# Fitting a minibinder to an acyl carrier protein

The starting design is a helical minibinder of 84 residues: SSNDLREEVIDEALGFMRELEYEAEEENEGLSIEDIREIKRFFLEELRAFLEEIEEDDPDEEEVEEKFEELKEKLEEYIAEKLQ

Its target is an acyl carrier protein from a candidate division NC10 bacterium: MQAMKEQYSPMADGGTSYETILKDIFARLEPHAKSGRELSESTDLNRDLNLDSLAVMELMFELEDRFNISVPMNLLPEVSTIGDLAKLVQRIEARRR

Computed backbone of the complex, before any changes:
């Protein structure tokens, strides 16, 4: 019964929306943004923000704590942009709940 | 210099951790989400300390390999304690 109450992306079910996750990631990455450059869903973590694999893993762990999830490490290579990361976090949270 | 070695170490460490994550889930009735996050956090802290040591000391390749084996042993022991 309780496991069936855990919902995925819908706002009405108390799940975390893509936009909410995206805003959280933007806030965490703001210090890495180059002067005068805005962050967007298409911002590449490595190419645009110079985050290496370790830094991306650190960011993922912060999001795991924030959203109470554990992201299988074999999925990290799928992440290139901020949008990719937000979608992955949302997908995992929806399944874990 | 140490940038290339740093990336190689990170890649090997992530690969090793992925293997351990898979084995822990498959063989041992599963760890809790909190256990898995603690294991990952422990690994991150140890890996970061190892990478800082490499940057400061600029050790030769053999010394790096020896210390990396020690890191892997520490992680295996940590996971084993969680499974008891």
């Amino acid at each position: 019964m309780q496991a069936m109450k855990e919902q995925y992306s819908p706002m009405a079910d108390g799940g975390t929306s893509y936009e909410t996750i995206l805003k959280d990631i933007f806030a965490r990455l703001e210090p890495h943004a180059k002067s005068g450059r805005e962050l967007s869903e298409s911002t590449d973590l490595n190419r645009d923000l110079n985050l290496d694999s370790l830094a991306v893993m650190e960011l993922m762990f912060e999001l795991e704590d924030r959203f109470n999830i554990s992201v299988p490490m074999n999925l990290l290579p799928e992440v290139s942009t901020i949008g990719d990361l937000a979608k992955l976090v949302q997908r995992i949270e929806a399944r874990r709940r | 210099s140490s940038n290339d070695l740093r990336e190689e170490v990170i890649d090997e460490a992530l690969g090793f951790m992925r293997e351990l994550e898979y084995e822990a889930e498959e063989e041992n009735e599963g760890l809790s989400i909190e256990d898995i996050r603690e294991i990952k956090r422990f690994f991150l802290e140890e890996l970061r300390a190892f990478l800082e040591e490499i940057e400061e000391d600029d050790p030769d390749e053999e010394e790096v390999e020896e210390k990396f084996e020690e890191l892997k042993e520490k992680l295996e022991e940590y996971i084993a304690e969680k499974l008891q």

The binder's first two helices lie against the target's hydrophobic Leu54, Met57, Phe61 and Met73. Around this patch, basic binder side chains pair with the target's acidic Asp52, Glu58, Glu64 and Asp65.

Every complex here is modelled, and every binding outcome is predicted from those models, not measured. Each step mutates the incumbent, the best design so far, and is judged against it.

## Step 1: Alanine in place of Arg37

What happens when helix 2 gives up this long, charged side chain?

Result: Predicted affinity decreases. Arginine forms a salt bridge with the target's Asp65, touches Glu64, and hydrogen-bonds to Asn68 and the Ile69 backbone. Alanine, short and nonpolar, keeps none of this.

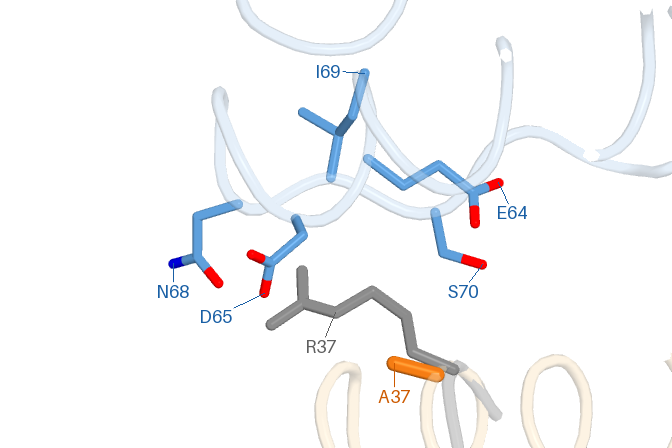
Alanine (new, orange) in place of Arg37 (old, gray), with target Glu64, Asp65, Asn68 and Ile69 (blue). Each close-up shows one of several predicted models, with close polar atoms joined by dashes; a bond that most other predictions lack is treated as absent in the text.

## Step 2: Leucine in place of Arg6, arginine in place of Glu21

How does rearranging the charges on helix 1 fare?

Result: The variant is expected to be a weaker binder. Leucine loses the salt bridge to target Asp52. Arginine rests against target Pro72 and Met73 but lacks glutamate's hydrogen bond to the Met73 backbone. Either loss could matter.

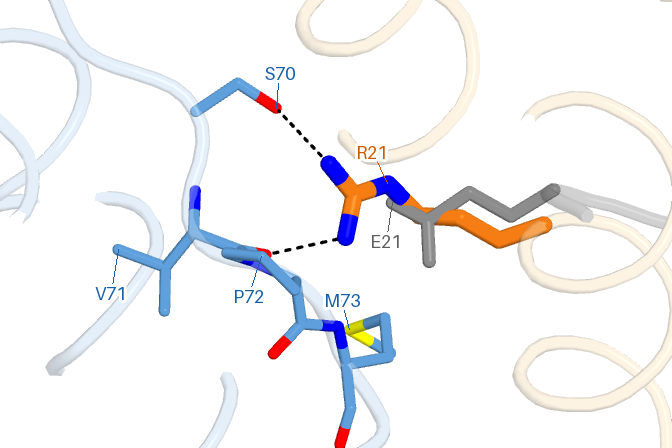
Arginine in place of Glu21, with target Pro72 and Met73.

## Step 3: Glutamine in place of Arg18, leucine in place of Lys40

What does removing two positive charges do?

Result: Predicted affinity holds about level, and the incumbent stays. Glutamine keeps target Met73 but releases Asn74. Leucine retains target Phe61 and Met73 while losing lysine's polar bonds to Glu64, Ser70 and Val71. Binder Arg37 takes over the Glu64 salt bridge, perhaps compensating.

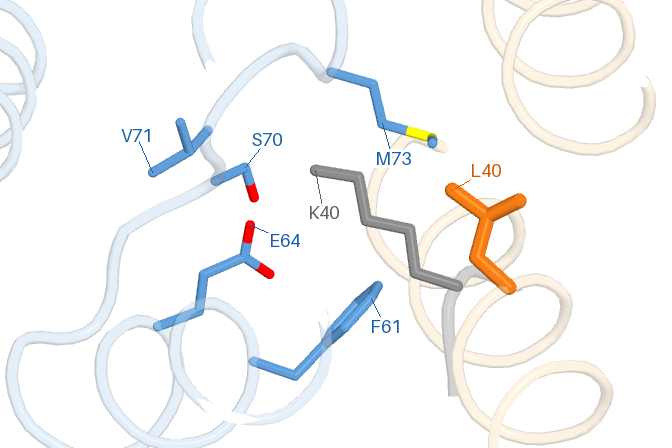
Leucine in place of Lys40, with target Phe61, Glu64 and Met73.

## Step 4: Histidine in place of Arg37

How does a compact polar ring compare with arginine?

Result: The modelled interface improves, and this becomes the incumbent. Histidine keeps the contact with target Glu64 and the Ile69 backbone bond, gives up Asn68, and meets Asp65 through a hydrogen bond instead of a salt bridge. Binder Ile33, Lys40 and Phe43 gain packing, suggesting that helix 2 settles more snugly.

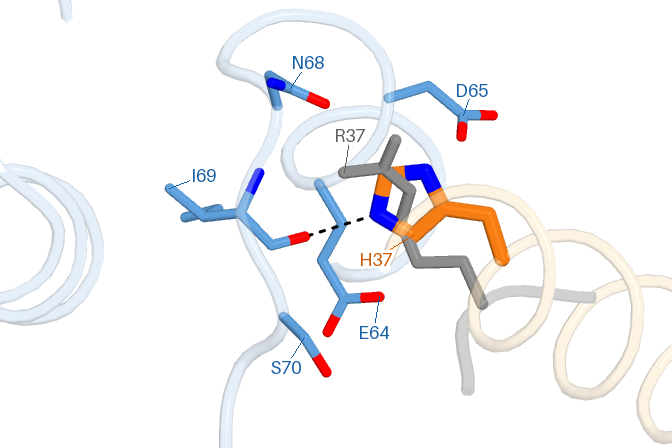
Histidine in place of Arg37, with target Glu64, Asp65 and Ile69.

## Step 5: Valine in place of Met17

What does a shorter, branched side chain do on helix 1?

Result: It is inferior by the score. Valine still touches target Met73, but binder Phe43 loses target Met57 and Phe61. The shorter side chain may alter how the neighbouring helix sits.

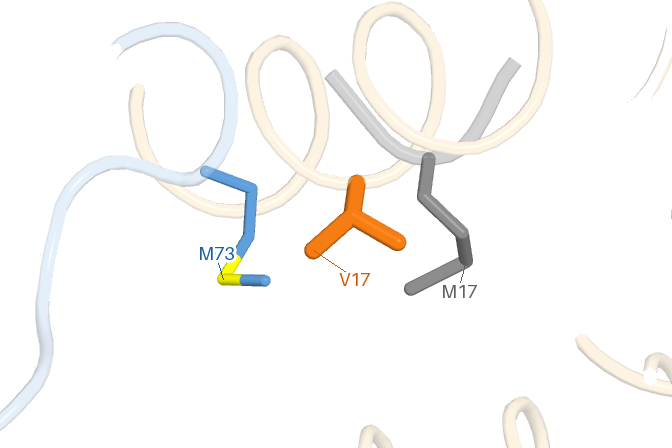
Valine in place of Met17, with target Met73.

## Step 6: Tryptophan in place of Phe43

How does the hydrophobic patch receive a larger ring?

Result: The modelled interface deteriorates. Phenylalanine lies against target Met57 and Phe61, whereas tryptophan finds no lasting contact, probably because its shape fits poorly.

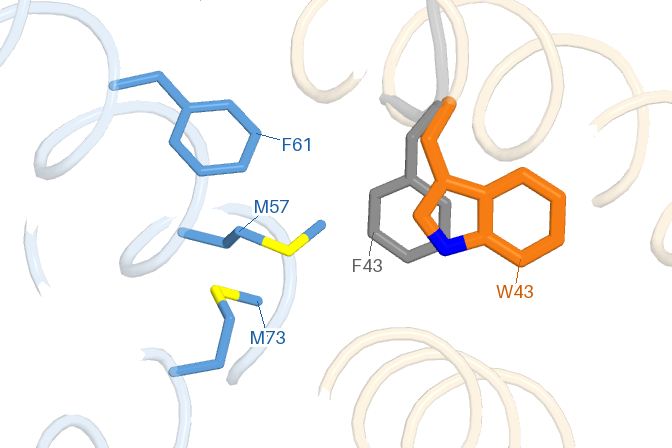
Tryptophan in place of Phe43, with target Met57, Phe61 and Met73.

## Step 7: Isoleucine in place of Leu14, leucine in place of Arg48

What follows from reshaping one hydrophobic residue and adding another?

Result: Predicted affinity increases, and both mutations carry forward. Isoleucine keeps target Met57 and adds Ser53. Leu48 exchanges a salt bridge with target Glu58 for packing against Leu54. Binder Arg6 also loses its salt bridge, so nonpolar fit may outweigh charge pairing here, though neither mutation is tested alone.

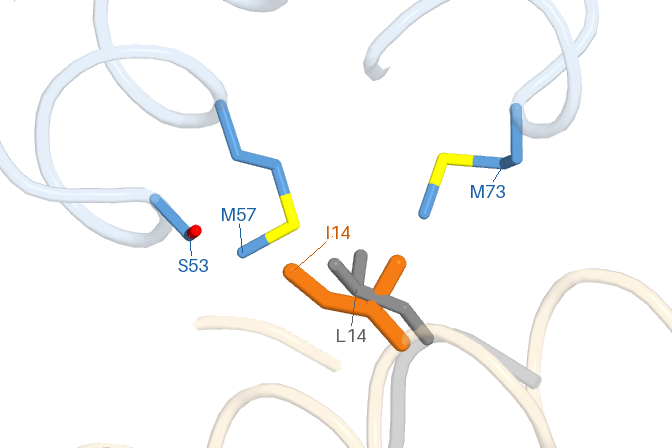
Isoleucine in place of Leu14, with target Ser53 and Met57.

## Step 8: Glycine in place of Asn28

Does a more flexible loop residue matter?

Result: Predicted affinity is essentially unchanged, so the incumbent stands. Neither residue makes sustained contact with the target.

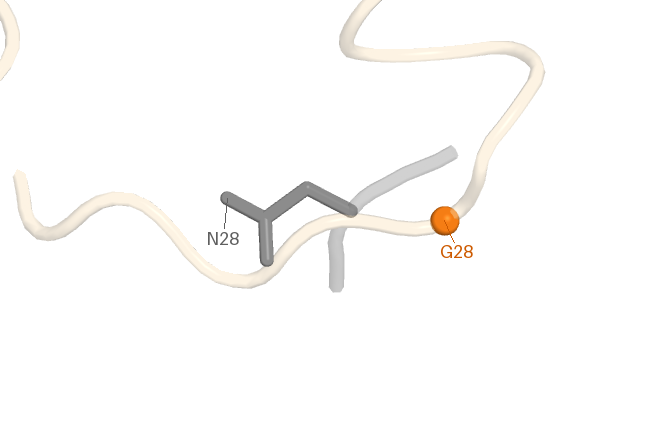
Glycine in place of Asn28, with no target residue near enough to draw.

## Step 9: Isoleucine in place of Phe43, glutamine in place of Leu44

What if the ring becomes aliphatic and its neighbour polar?

Result: A much weaker binder is expected. Isoleucine loses target Met57 and Phe61, while glutamine keeps Phe61 but drops Glu58. Binder Ile14 also leaves Met57. Poorer coverage of the hydrophobic patch is a likely cause.

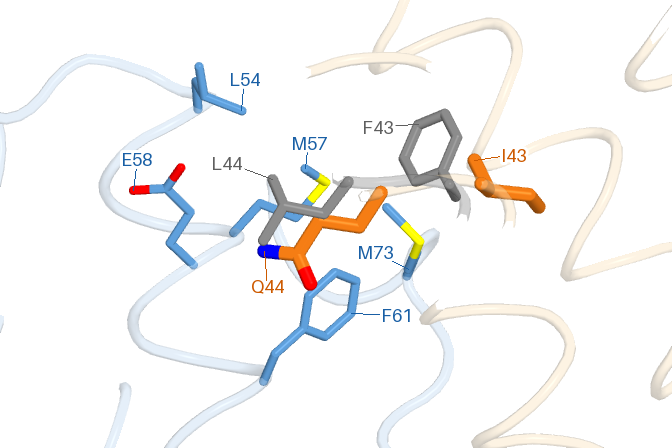
Isoleucine in place of Phe43 and glutamine in place of Leu44, with target Met57, Glu58 and Phe61.

## Step 10: Isoleucine in place of Lys82

What does a hydrophobic substitution in helix 3 do?

Result: The designs are about equal by the score, and the incumbent remains. This position does not engage the target before or after.

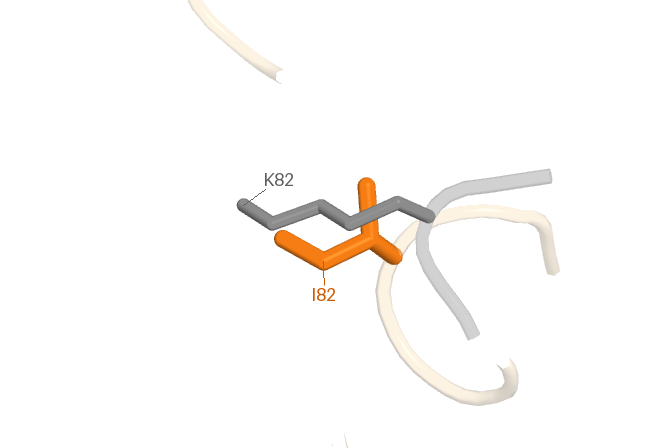
Isoleucine in place of Lys82, with no target residue near enough to draw.

## Step 11: Lysine in place of Leu51

How does a charge fare at the interface's edge?

Result: Predicted affinity scarcely moves, and leucine stays. Lysine lies against target Leu54, which leucine only grazes. Binder Leu47 gains packing, but Ile10 leaves Leu54 and Arg41 loses its salt bridge to target Asp65. These shifts may cancel.

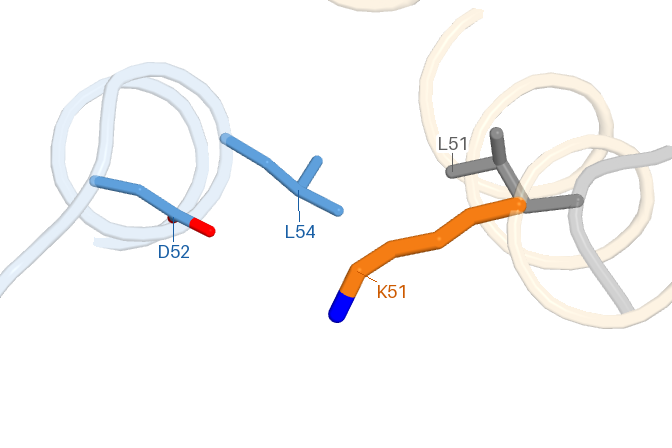
Lysine in place of Leu51, with target Asp52 and Leu54.

## Step 12: Glutamate in place of His37, lysine in place of Arg41

What do an acid and a different base bring to helix 2?

Result: Predicted affinity decreases sharply. Glutamate bonds to target Ser70 but forfeits histidine's bonds to Asp65 and Ile69, and sits near Glu64, where like charges probably repel. Lysine does not preserve arginine's salt bridge to Asp65.

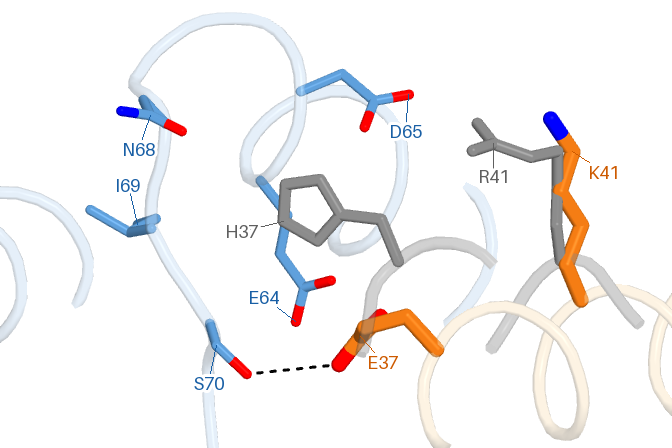
Glutamate in place of His37 and lysine in place of Arg41, with target Glu64, Asp65 and Ser70.

## Step 13: Leucine in place of Arg41, phenylalanine in place of Leu44

What comes of more hydrophobic surface on helix 2?

Result: This pair is inferior by the score. Leucine trades the salt bridge with target Asp65 for contact with Phe61. Phenylalanine keeps target Glu58 and Phe61 and adds Leu54 and Met57. Binder His37 rearranges its contacts, losing the bond to the target's Ile69 backbone. The extra packing apparently does not repay the polar losses.

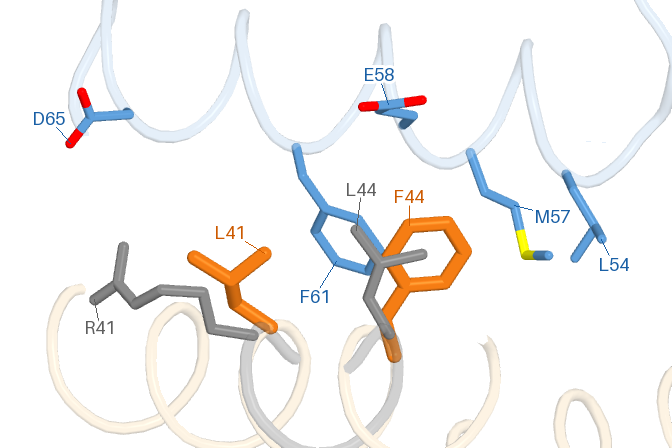
Leucine in place of Arg41 and phenylalanine in place of Leu44, with target Met57, Phe61 and Asp65.

## Step 14: Arginine in place of Glu21, leucine in place of Phe43

How does a charge reversal combine with a smaller hydrophobic residue?

Result: The modelled interface deteriorates greatly. Arginine bonds to target Ser70 and the Val71 backbone, abandoning glutamate's contacts with Pro72 and Met73. Leucine holds neither target Met57 nor Phe61. Both mutations may contribute.

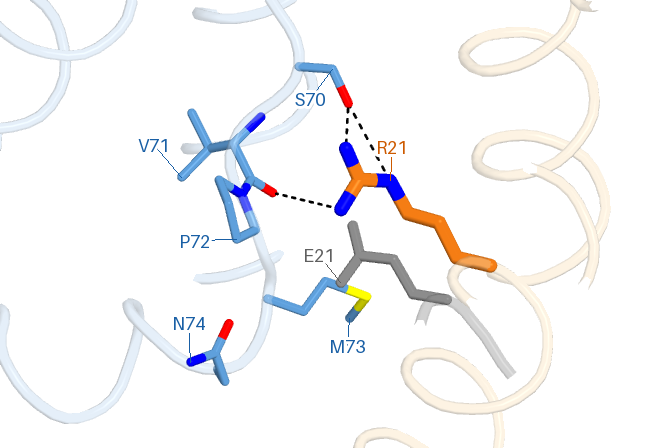
Arginine in place of Glu21, with target Ser70, Val71, Pro72 and Met73.

## Step 15: Leucine in place of Ile33, tyrosine in place of Phe43

What do two conservative substitutions do?

Result: The design is expected to bind more weakly. Leucine keeps target Asn68 and Ile69, exchanging Arg96 for Ser70. Tyrosine loses target Met57 and Phe61, perhaps because its hydroxyl is hard to bury there.

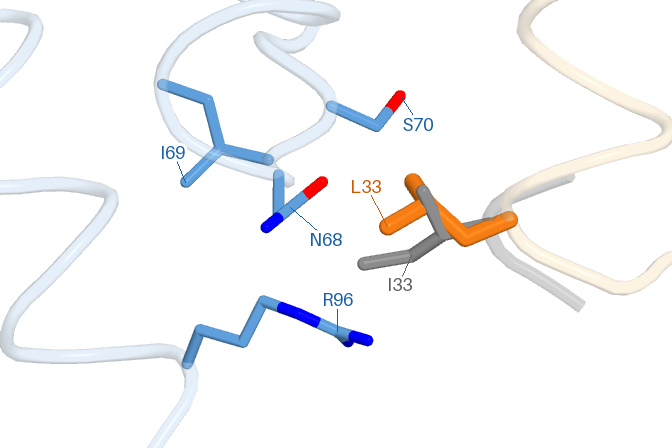
Leucine in place of Ile33, with target Asn68, Ile69, Ser70 and Arg96.

## Step 16: Isoleucine in place of Phe43

How does this mutation behave with binder Leu44 intact?

Result: Predicted affinity decreases steeply. Contact with target Met57 and Phe61 again disappears, and binder Lys40 loses its bond to the target's Val71 backbone. This mutation alone therefore suffices for a large decline like that in step 9.

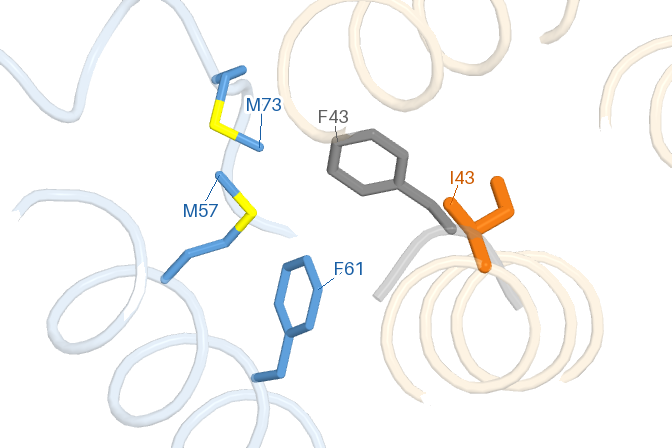
Isoleucine in place of Phe43, with target Met57, Phe61 and Met73.

## Step 17: Alanine in place of Arg18, aspartate in place of Glu19

What happens when two neighbours on helix 1 shorten?

Result: A stronger binder is expected, and it becomes the incumbent. Alanine touches target Met73 and Asn74, as arginine does, while position 19 stays out of contact. Binder Phe43 shifts from target Phe61 to Met73. These contacts do not clearly explain the gain.

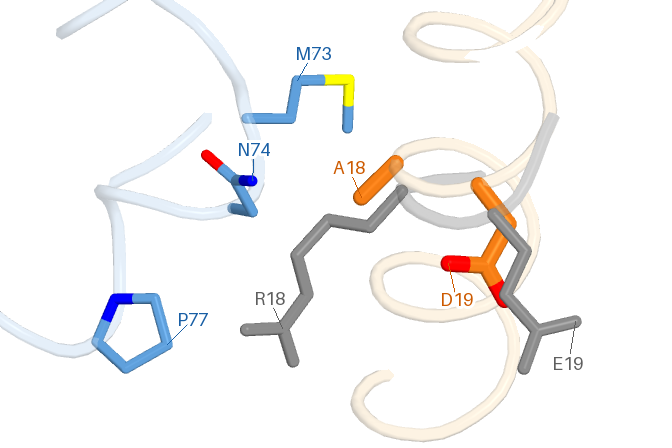
Alanine in place of Arg18 and aspartate in place of Glu19, with target Met73 and Asn74.

## Step 18: Phenylalanine in place of Met17, alanine in place of Glu25

How does helix 1 respond to gaining a ring and losing an acid?

Result: Predicted affinity stays about the same, and the incumbent is kept. Phenylalanine preserves methionine's contact with target Met73, although binder Phe43 loses its own. Neither residue at position 25 engages the target.

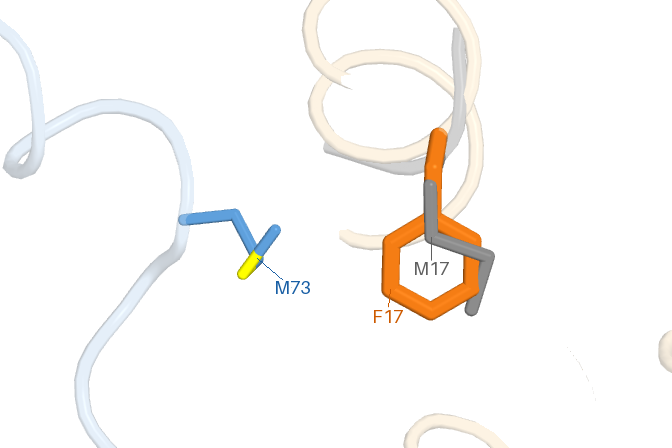
Phenylalanine in place of Met17, with target Met73.

## The resulting design

The best design overall comes from step 17: SSNDLREEVIDEAIGFMADLEYEAEEENEGLSIEDIHEIKRFFLEELLAFLEEIEEDDPDEEEVEEKFEELKEKLEEYIAEKLQ

It carries isoleucine in place of Leu14, alanine in place of Arg18, aspartate in place of Glu19, histidine in place of Arg37 and leucine in place of Arg48. It is far superior to the start by the score, and its interface is modelled with confidence.

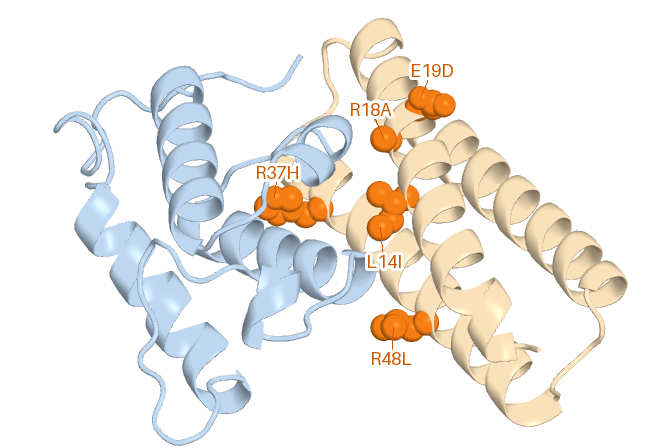
The final complex, with the target pale blue, the binder pale orange and side chains that differ from the start as orange spheres.

## What this target wants

The predictions favor hydrophobic coverage of the target's Leu54, Met57, Phe61 and Met73, supplied by binder Ile10, Ile14, Met17, Phe43, Leu44 and Leu48. Phenylalanine at 43 is the clearest preference, since every replacement tried loses contact. Position 17 appears to need reach, while alanine is enough at 18.

Beside that patch, they favor hydrogen-bonding side chains: binder His37 for the target's Asp65 and Ile69 backbone, and binder Glu21 for its Met73 backbone. Binder Lys40 links target Glu64, Ser70 and Val71, though its charge appears dispensable in the starting design.

The predictions argue against replacing Phe43, shortening Met17 to valine or trimming position 37 to alanine. Paired mutations also suggest avoiding an acid at 37, arginine at 21 and added hydrophobic bulk at 41 and 44 that disrupts nearby polar bonds.